# Shaping a minibinder against a bacterial CoA ligase

The target is the bacterial enzyme 3-[(3aS,4S,7aS)-7a-methyl-1,5-dioxo-octahydro-1H-inden-4-yl]propanoyl:CoA ligase, or possibly one domain of it: MTGAATVPPILIERMRSELGFAVVTTAYGLTECGGLATICDPADSATIIASTSGRAIPGTEVSIRDPQNRALPAGSTGEICLRGFHVMQGYFEDPQATAETIDSEGWLHTGDIGQQDAAGNLRITDRLKDMFIVGGFNCYPAEIEAGLMEHPGIAQVAVIGIPDARMGEVGCACVVLRHGVQLDEAGLIQWAREHMANYKVPRVVRFHDALPVNASNKVAKNELRAGFM

The starting design is a 78-residue minibinder: GMKELLKKLQKLTKKLNKLEAKKDAGKDSKKVDKDIEKTEEEIFNTAKELMEVERAAGKPPALLFHFSIDGVKFYSRN

Modelled complex:
Amino acid sequence: MTGAATVPPILIERMRSELGFAVVTTAYGLTECGGLATICDPADSATIIASTSGRAIPGTEVSIRDPQNRALPAGSTGEICLRGFHVMQGYFEDPQATAETIDSEGWLHTGDIGQQDAAGNLRITDRLKDMFIVGGFNCYPAEIEAGLMEHPGIAQVAVIGIPDARMGEVGCACVVLRHGVQLDEAGLIQWAREHMANYKVPRVVRFHDALPVNASNKVAKNELRAGFM
Amino acid sequence: GMKELLKKLQKLTKKLNKLEAKKDAGKDSKKVDKDIEKTEEEIFNTAKELMEVERAAGKPPALLFHFSIDGVKFYSRN
Repeated sequence: MTGAATVPPILIERMRSELGFAVVTTAYGLTECGGLATICDPADSATIIASTSGRAIPGTEVSIRDPQNRALPAGSTGEICLRGFHVMQGYFEDPQATAETIDSEGWLHTGDIGQQDAAGNLRITDRLKDMFIVGGFNCYPAEIEAGLMEHPGIAQVAVIGIPDARMGEVGCACVVLRHGVQLDEAGLIQWAREHMANYKVPRVVRFHDALPVNASNKVAKNELRAGFM
Repeated sequence: GMKELLKKLQKLTKKLNKLEAKKDAGKDSKKVDKDIEKTEEEIFNTAKELMEVERAAGKPPALLFHFSIDGVKFYSRN
């Protein structure tokens, strides 16, 4: 939901109703887990199919875990971890690579960040490598980006962690303003203080005409971070 | 063929997401809205072609999205 490539729900509805596709669905998986870990039910709503990757397939478990590898409740953001038959099969096919990522309890640590809702629907929101820590608090860029997008003057935003001598890291908001909007760094930071927890508030704001993108048309956060070297 | 249609869907979806980002930036909004509508219709028509190929092959038409943080890929039943 946080800027990942999507197909609008109305198009999914039209495909099912007007064209008669028996199945239009969404899935998530990795080579290490045999290619498939979660999938939407074909009967799920177009909104669920467009915005989630569904629930664990039979024989697979999904757990959202914090940096201390403790399970988090529904709705909490953390690393997506997988366990089960398909994970075991990926392990046997490339044992050296998968053994380095499977912990002592059998969880494959995907390096993807996300959350599950109460029904078990999975949403993938960040890469683990893009997570940063401000004074001991875990910061997940997609969460902060969503909060900043509530500001009516912002067209796009990407949040990165940058080095800070006191806090270890702090957030930097890389912002594209809507046409004709006047907003400076101090104004956005003050707005953020009124709308999110202090540790999530970016300490630096950089304004761009456009954000750099990679070949998949996703914001190239490595290029944004390079501007602070 | 089927493979070409799936690649076309992927390309059109990337185009749509780029247009949506341009709309969020507030530039040329009337033209961008028209381009979004056109791209959405192209996606629908490409899905229609894919459905027709699957139906002609005697299979119930199906479309699978595979999401990752780096993008989406499309798969048919086969």

At the site, the binder's first strand runs alongside target residues Val23 to Ala27, joined to them by backbone hydrogen bonds. The binder's second helix covers a nonpolar patch formed by target Leu11, Met15, Leu19 and Phe21, while its first helix reaches from target Pro8 toward Ala155 and Arg178. Every structure and outcome here is a computed prediction, untested by experiment. Each round applies one or two changes to the best design so far.

## The end of the first helix

Round 1 makes the change A21Q, which is predicted to be harmless but to bring no gain. Binder Ala21 only grazes target Gln156, and the longer, polar glutamine adds an equally faint touch on Asn217. Elsewhere, binder Phe67 loses its contact with target Thr6. Position 21 seems too peripheral for this swap to matter, and alanine stays.

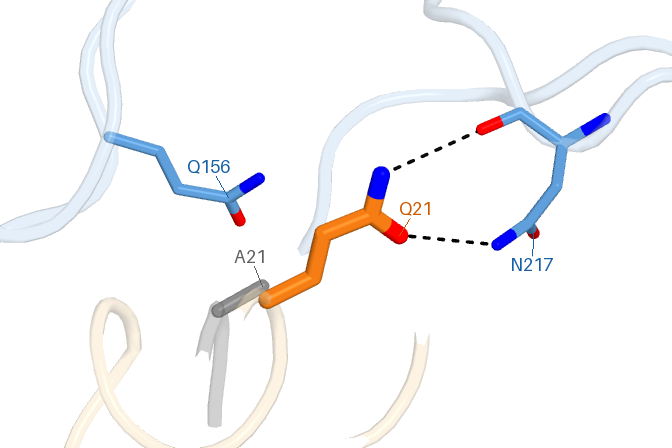
A21Q is shown near target Gln156 and Asn217, with the old side chain gray, the new one orange and the target's residues blue. The close-ups each come from a single predicted structure, whose polar contacts are dashed; the description keeps to bonds found in a majority of the models.

In round 2, A25S is predicted to be neutral. Binder Ala25 forms a backbone hydrogen bond with target His179, whereas serine merely brushes Ala155 and Arg178. The bond is lost at no evident cost, which suggests that it contributes little. The starting design remains the best so far.

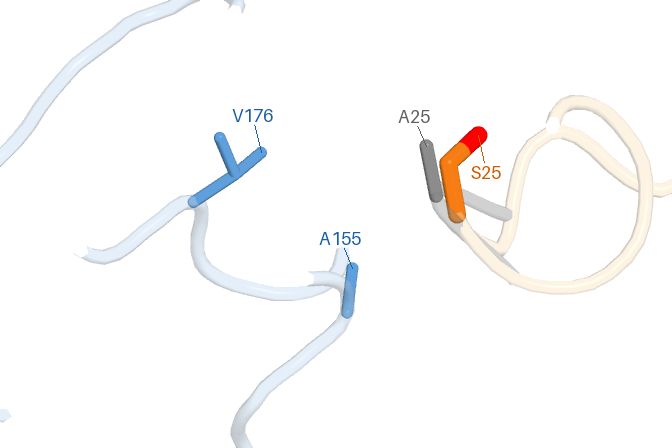
A25S is shown beside target Ala155 and Val176.

## The paired strand

Round 3 tries F67A, and the change is predicted to be helpful. Binder Phe67, in the first strand, rests against target Thr6 and Thr26 and shares a backbone hydrogen bond with Ala27. Alanine keeps only light contacts in this area, and binder Asn17 loosens from target Ala5.

The gains appear next door: binder Ser68 forms a backbone hydrogen bond with target Ala5, binder Ile69 meets target Gly3, and binder Val72 meets target Thr6. Removing the bulky ring plausibly lets these neighbors settle against the target's N-terminal loop. F67A is carried forward.

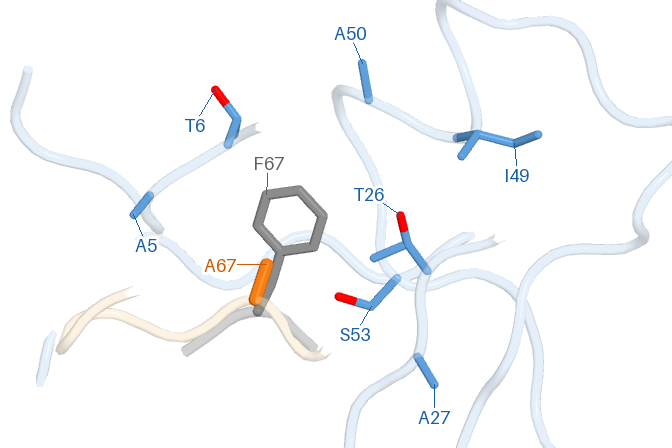
F67A is shown among target Ala5, Thr6, Thr26, Ala27 and Ser53.

L64T, in round 4, is predicted to be very harmful. Binder Leu64 lies against target Thr25 and Ala27, but with threonine the binder has no reliable placement on the target, so there are no new contacts to inspect. Although threonine generally suits strands, it is shorter and more polar than leucine and may cover this surface poorly. Leucine stays.

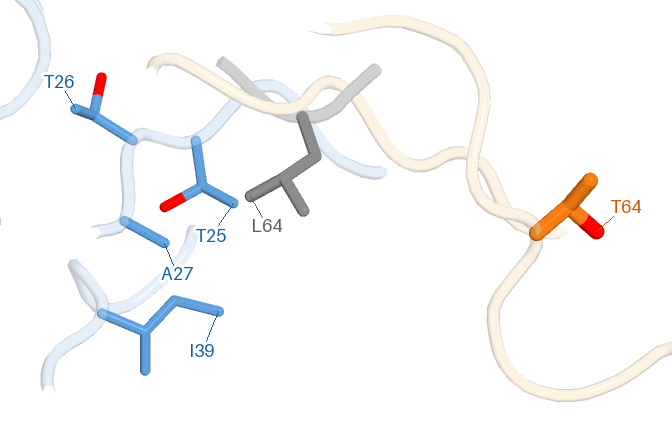
L64T is overlaid on the earlier design's pose, near target Thr25, Thr26, Ala27 and Ile39.

Round 5 tests L63Y, also predicted to be severely harmful. Binder Leu63 nestles against target Met15 and Phe21 while its backbone bonds to Val23 and Thr25. The tyrosine variant yields no trustworthy complex. A larger ring with a polar hydroxyl probably fits this nonpolar space badly, and could disturb the strand pairing as well. The change is dropped.

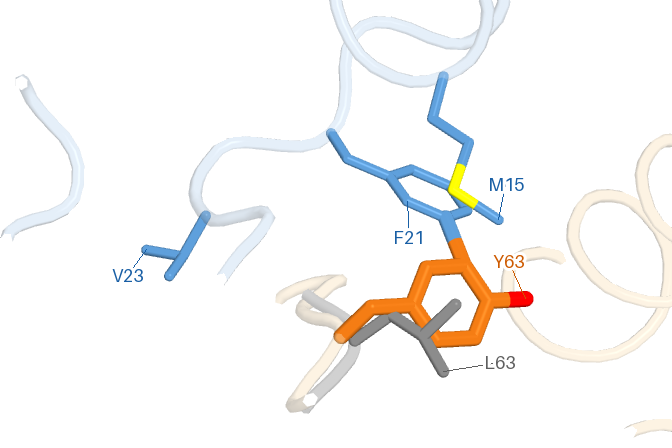
L63Y is shown with target Met15, Phe21 and Val23.

## The helices and the nonpolar patch

Round 6 combines N17H and F44Q, a pair predicted to be very harmful. Binder Asn17, in the first helix, only skims target Ala5, Thr6 and Asn217. Binder Phe44, in the second, presses against target Arg14, Glu18 and Leu19. With both replaced, the binder's position becomes uncertain. Loss of the ring is the likelier cause, but this round cannot separate the two changes, and neither is kept.

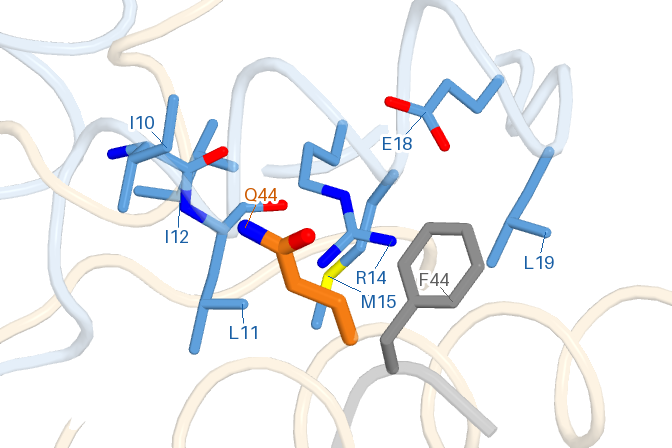
F44Q is overlaid on the earlier design's pose, near target Leu11, Arg14, Met15, Glu18 and Leu19.

Round 7 makes F44E alone, and the prediction is again strongly harmful. Phenylalanine can cover target Leu19 and the hydrocarbon stems of Arg14 and Glu18, while the glutamate variant has no dependable bound arrangement. Repulsion from target Glu18 may contribute, but the explanation that would also fit glutamine is the loss of a large nonpolar surface. The binder keeps Phe44.

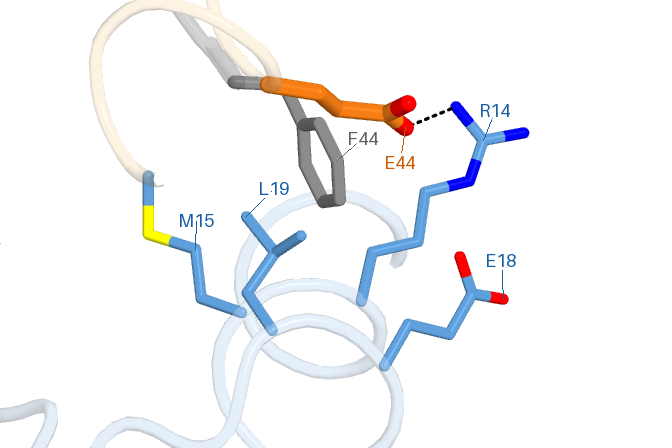
F44E is shown facing target Arg14, Met15, Glu18 and Leu19.

## The rim of the interface

Together, K18L and S68M are predicted to be harmless in round 8. In the binder's first helix, Leu18 contacts target Asn217 just as lysine does. At the end of the first strand, binder Met68 preserves serine's backbone bond to target Ala5 and adds contact with Tyr28. The extra nonpolar surface brings no clear advantage, so neither change is carried forward.

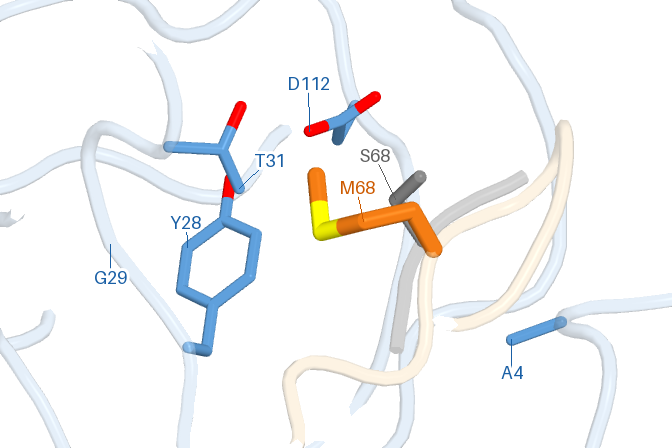
S68M is shown near target Ala4, Tyr28, Gly29, Thr31 and Asp112.

Round 9 introduces G71N, with a neutral predicted effect. Binder Gly71, in the second strand, lightly touches target Ala5 and Ser216, and asparagine reaches only Ser216. The bond from binder Ser68 to target Ala5 disappears, as does the contact of binder Val72 with target Thr6. Both arrived with F67A, so they are unlikely to explain its whole benefit. Glycine stays.

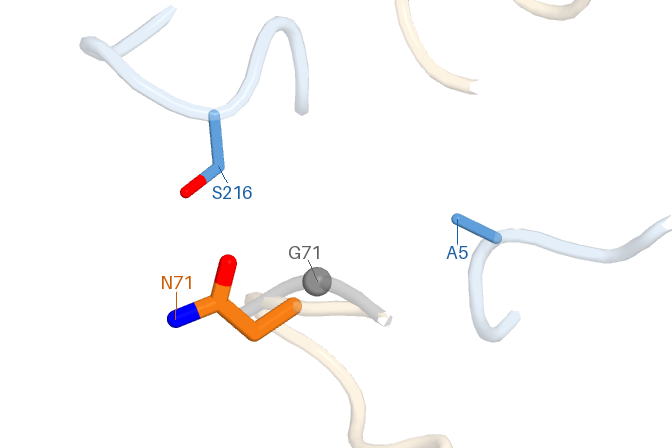
G71N is shown with target Ala5 and Ser216.

In round 10, D24H is predicted to be harmless, without being helpful. In the best design so far, binder Asp24 of the first helix just grazes target Ala155. Histidine lies against Met149 and Ala155 and makes a hydrogen bond, involving backbone, with target Arg178. These richer contacts do not explain the flat result, and the change is set aside.

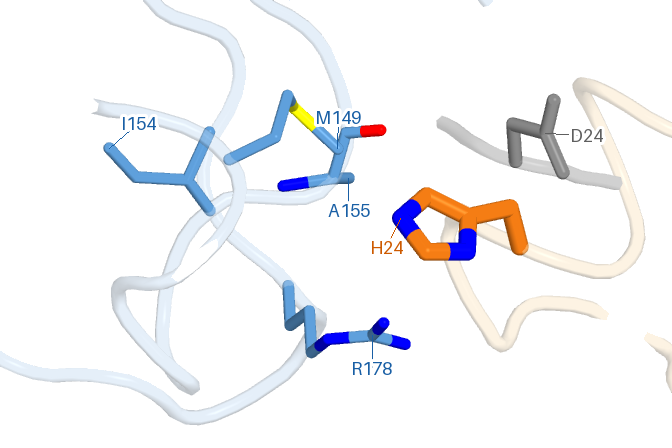
D24H is shown beside target Met149, Ile154, Ala155 and Arg178.

The prediction for E40D, in round 11, is neutral. Binder Glu40, in the second helix, leans on target Leu11, presumably through its hydrocarbon stem. Aspartate has the same charge but is one carbon shorter and hardly reaches the leucine. That contact appears to be of minor value, and the best design so far is unchanged.

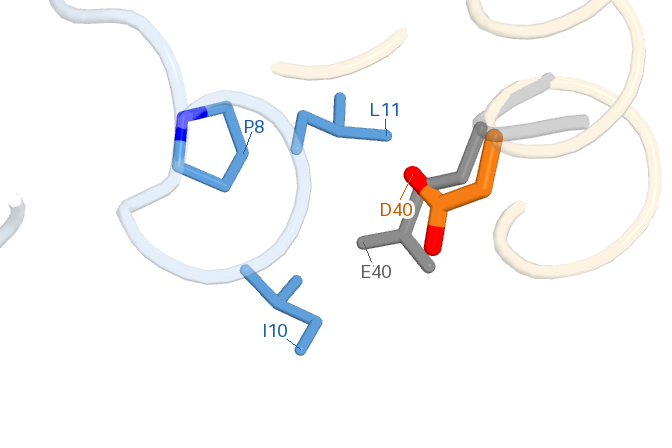
E40D is shown near target Pro8, Ile10 and Leu11.

Round 12 brings A25M, which is predicted to be harmless. Binder Ala25 by now only brushes target Ala155 and Leu177, and methionine makes fuller contact with Ala155. Since neither a small polar side chain nor a long nonpolar one shifts the outcome, this position seems to bear little load. Alanine is retained.

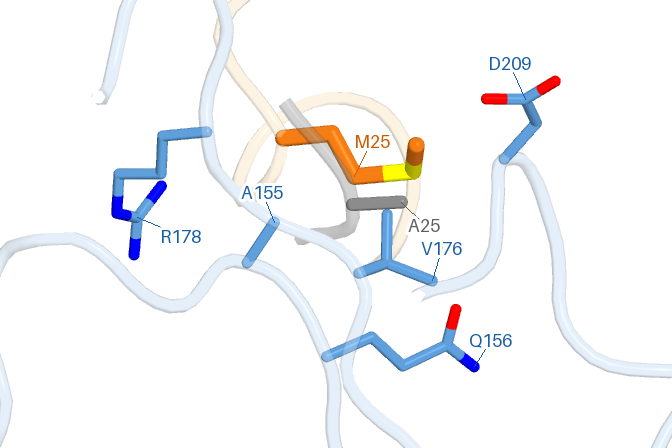
A25M is shown among target Ala155, Gln156, Val176, Arg178 and Asp209.

With E41H, round 13 is predicted to make no real difference. Binder Glu41, in the second helix, forms a salt bridge with target Arg14, whereas histidine has no consistent target contact. Surface salt bridges often contribute little because water competes for both charges, which may be the case here. Glutamate stays.

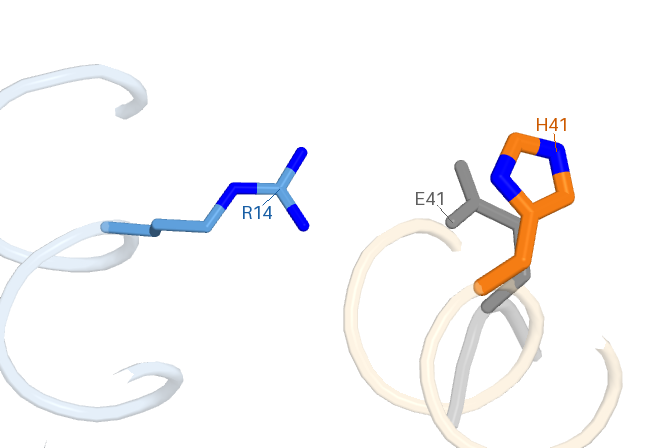
E41H is shown opposite target Arg14.

## The second helix and the strands

Round 14 makes M51A, which is predicted to be helpful. Binder Met51, in the second helix, contacts target Phe21, and the much smaller alanine still does. Binder Arg55 gains a hydrogen bond to the backbone of target Leu19, and binder Ala67 gains a backbone bond with target Ala27, although binder Ser68 loses its bond to target Ala5. The shorter side chain may let helix and strand seat more comfortably. M51A joins F67A in the best design so far.

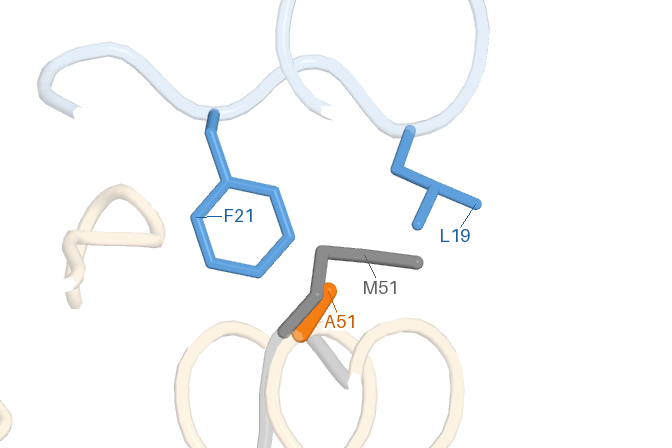
M51A is shown beside target Leu19 and Phe21.

Round 15 pairs L64P with D70E, and the combination is predicted to be very harmful. Binder Leu64 covers target Thr25, Thr26 and Ala27, while binder Asp70, in the loop between the strands, forms a salt bridge with target Arg127. The variant cannot be placed with any certainty. Proline lacks a backbone NH and distorts strands, and like threonine it removes leucine's nonpolar reach. It is the stronger suspect, though D70E is never tested alone. Both are discarded.

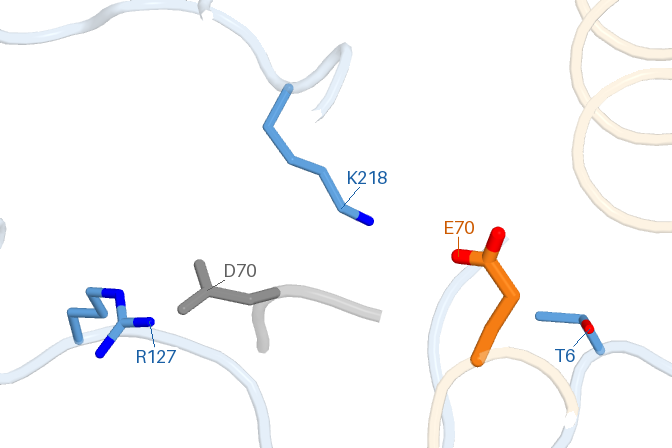
D70E is overlaid on the earlier design's pose, near target Thr6, Arg127 and Lys218.

In round 16, F65M and R77L together are predicted to be helpful. Binder Phe65, in the first strand, contacts target Val7, Ile12, Val24 and Thr26. Methionine contacts Thr6, Val7 and Thr26 and preserves the backbone bonds to Thr25 and Ala27. Near the binder's C-terminus, Arg77 only grazes target Ala22, whereas leucine rests on target Val23. Binder His66 also gains a hydrogen bond to the backbone of target Gly35.

Flexible methionine may ease the strand's fit, and leucine is a natural partner for valine, but neither change can be credited separately. Both are kept.

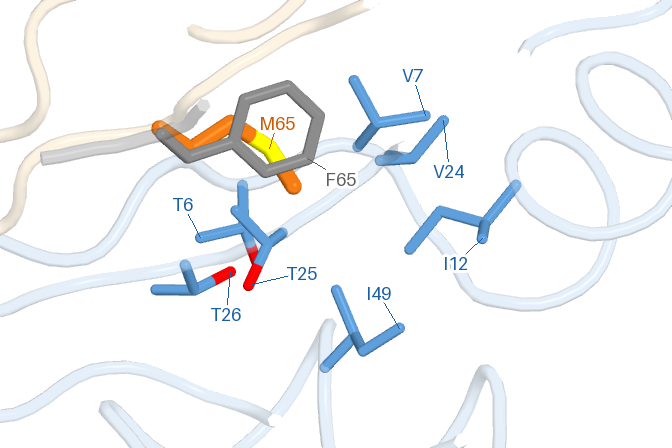
F65M is shown among target Thr6, Val7, Ile12, Val24 and Thr26.

## The whole interface

The best design overall carries M51A, F65M, F67A and R77L, and its predicted interface is far better than that of the start: GMKELLKKLQKLTKKLNKLEAKKDAGKDSKKVDKDIEKTEEEIFNTAKELAEVERAAGKPPALLMHASIDGVKFYSLN

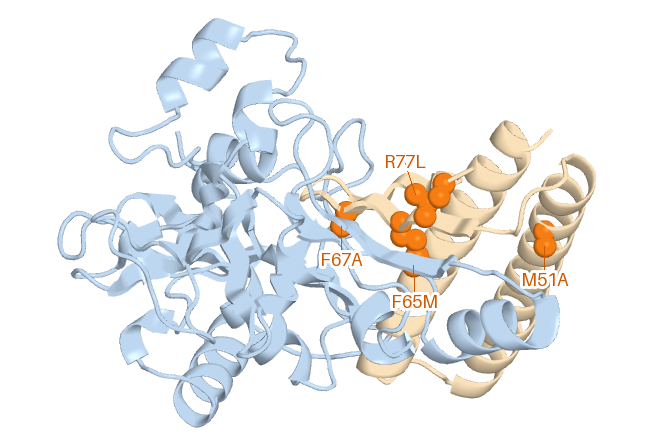
The final complex is shown with the target pale blue, the binder pale orange and the side chains that differ from the start as orange spheres.

The predictions favor a binder whose strand pairs with target Val23 to Ala27 through the backbones of binder positions 63, 65 and 67. Leucine suits position 63, against target Met15 and Phe21, and also position 64. Alanine is preferred to phenylalanine at 67, and methionine at 65 is favored in combination with leucine at 77.

On the binder's second helix, the predictions favor a large nonpolar side chain, phenylalanine, at 44 and a small one at 51. Binder Ile69 and Asp70 extend the modelled interface to target Arg127, though their individual worth is untested. Binder positions 18, 21, 24, 25, 40, 41, 68 and 71 tolerate the changes tried, and added contacts there bring no predicted gain.

The changes to avoid are tyrosine at 63, threonine at 64 and glutamate at 44, and probably also proline at 64 and glutamine at 44. In these models, the target rewards an intact strand pairing flanked by nonpolar side chains that cover its surface without crowding it.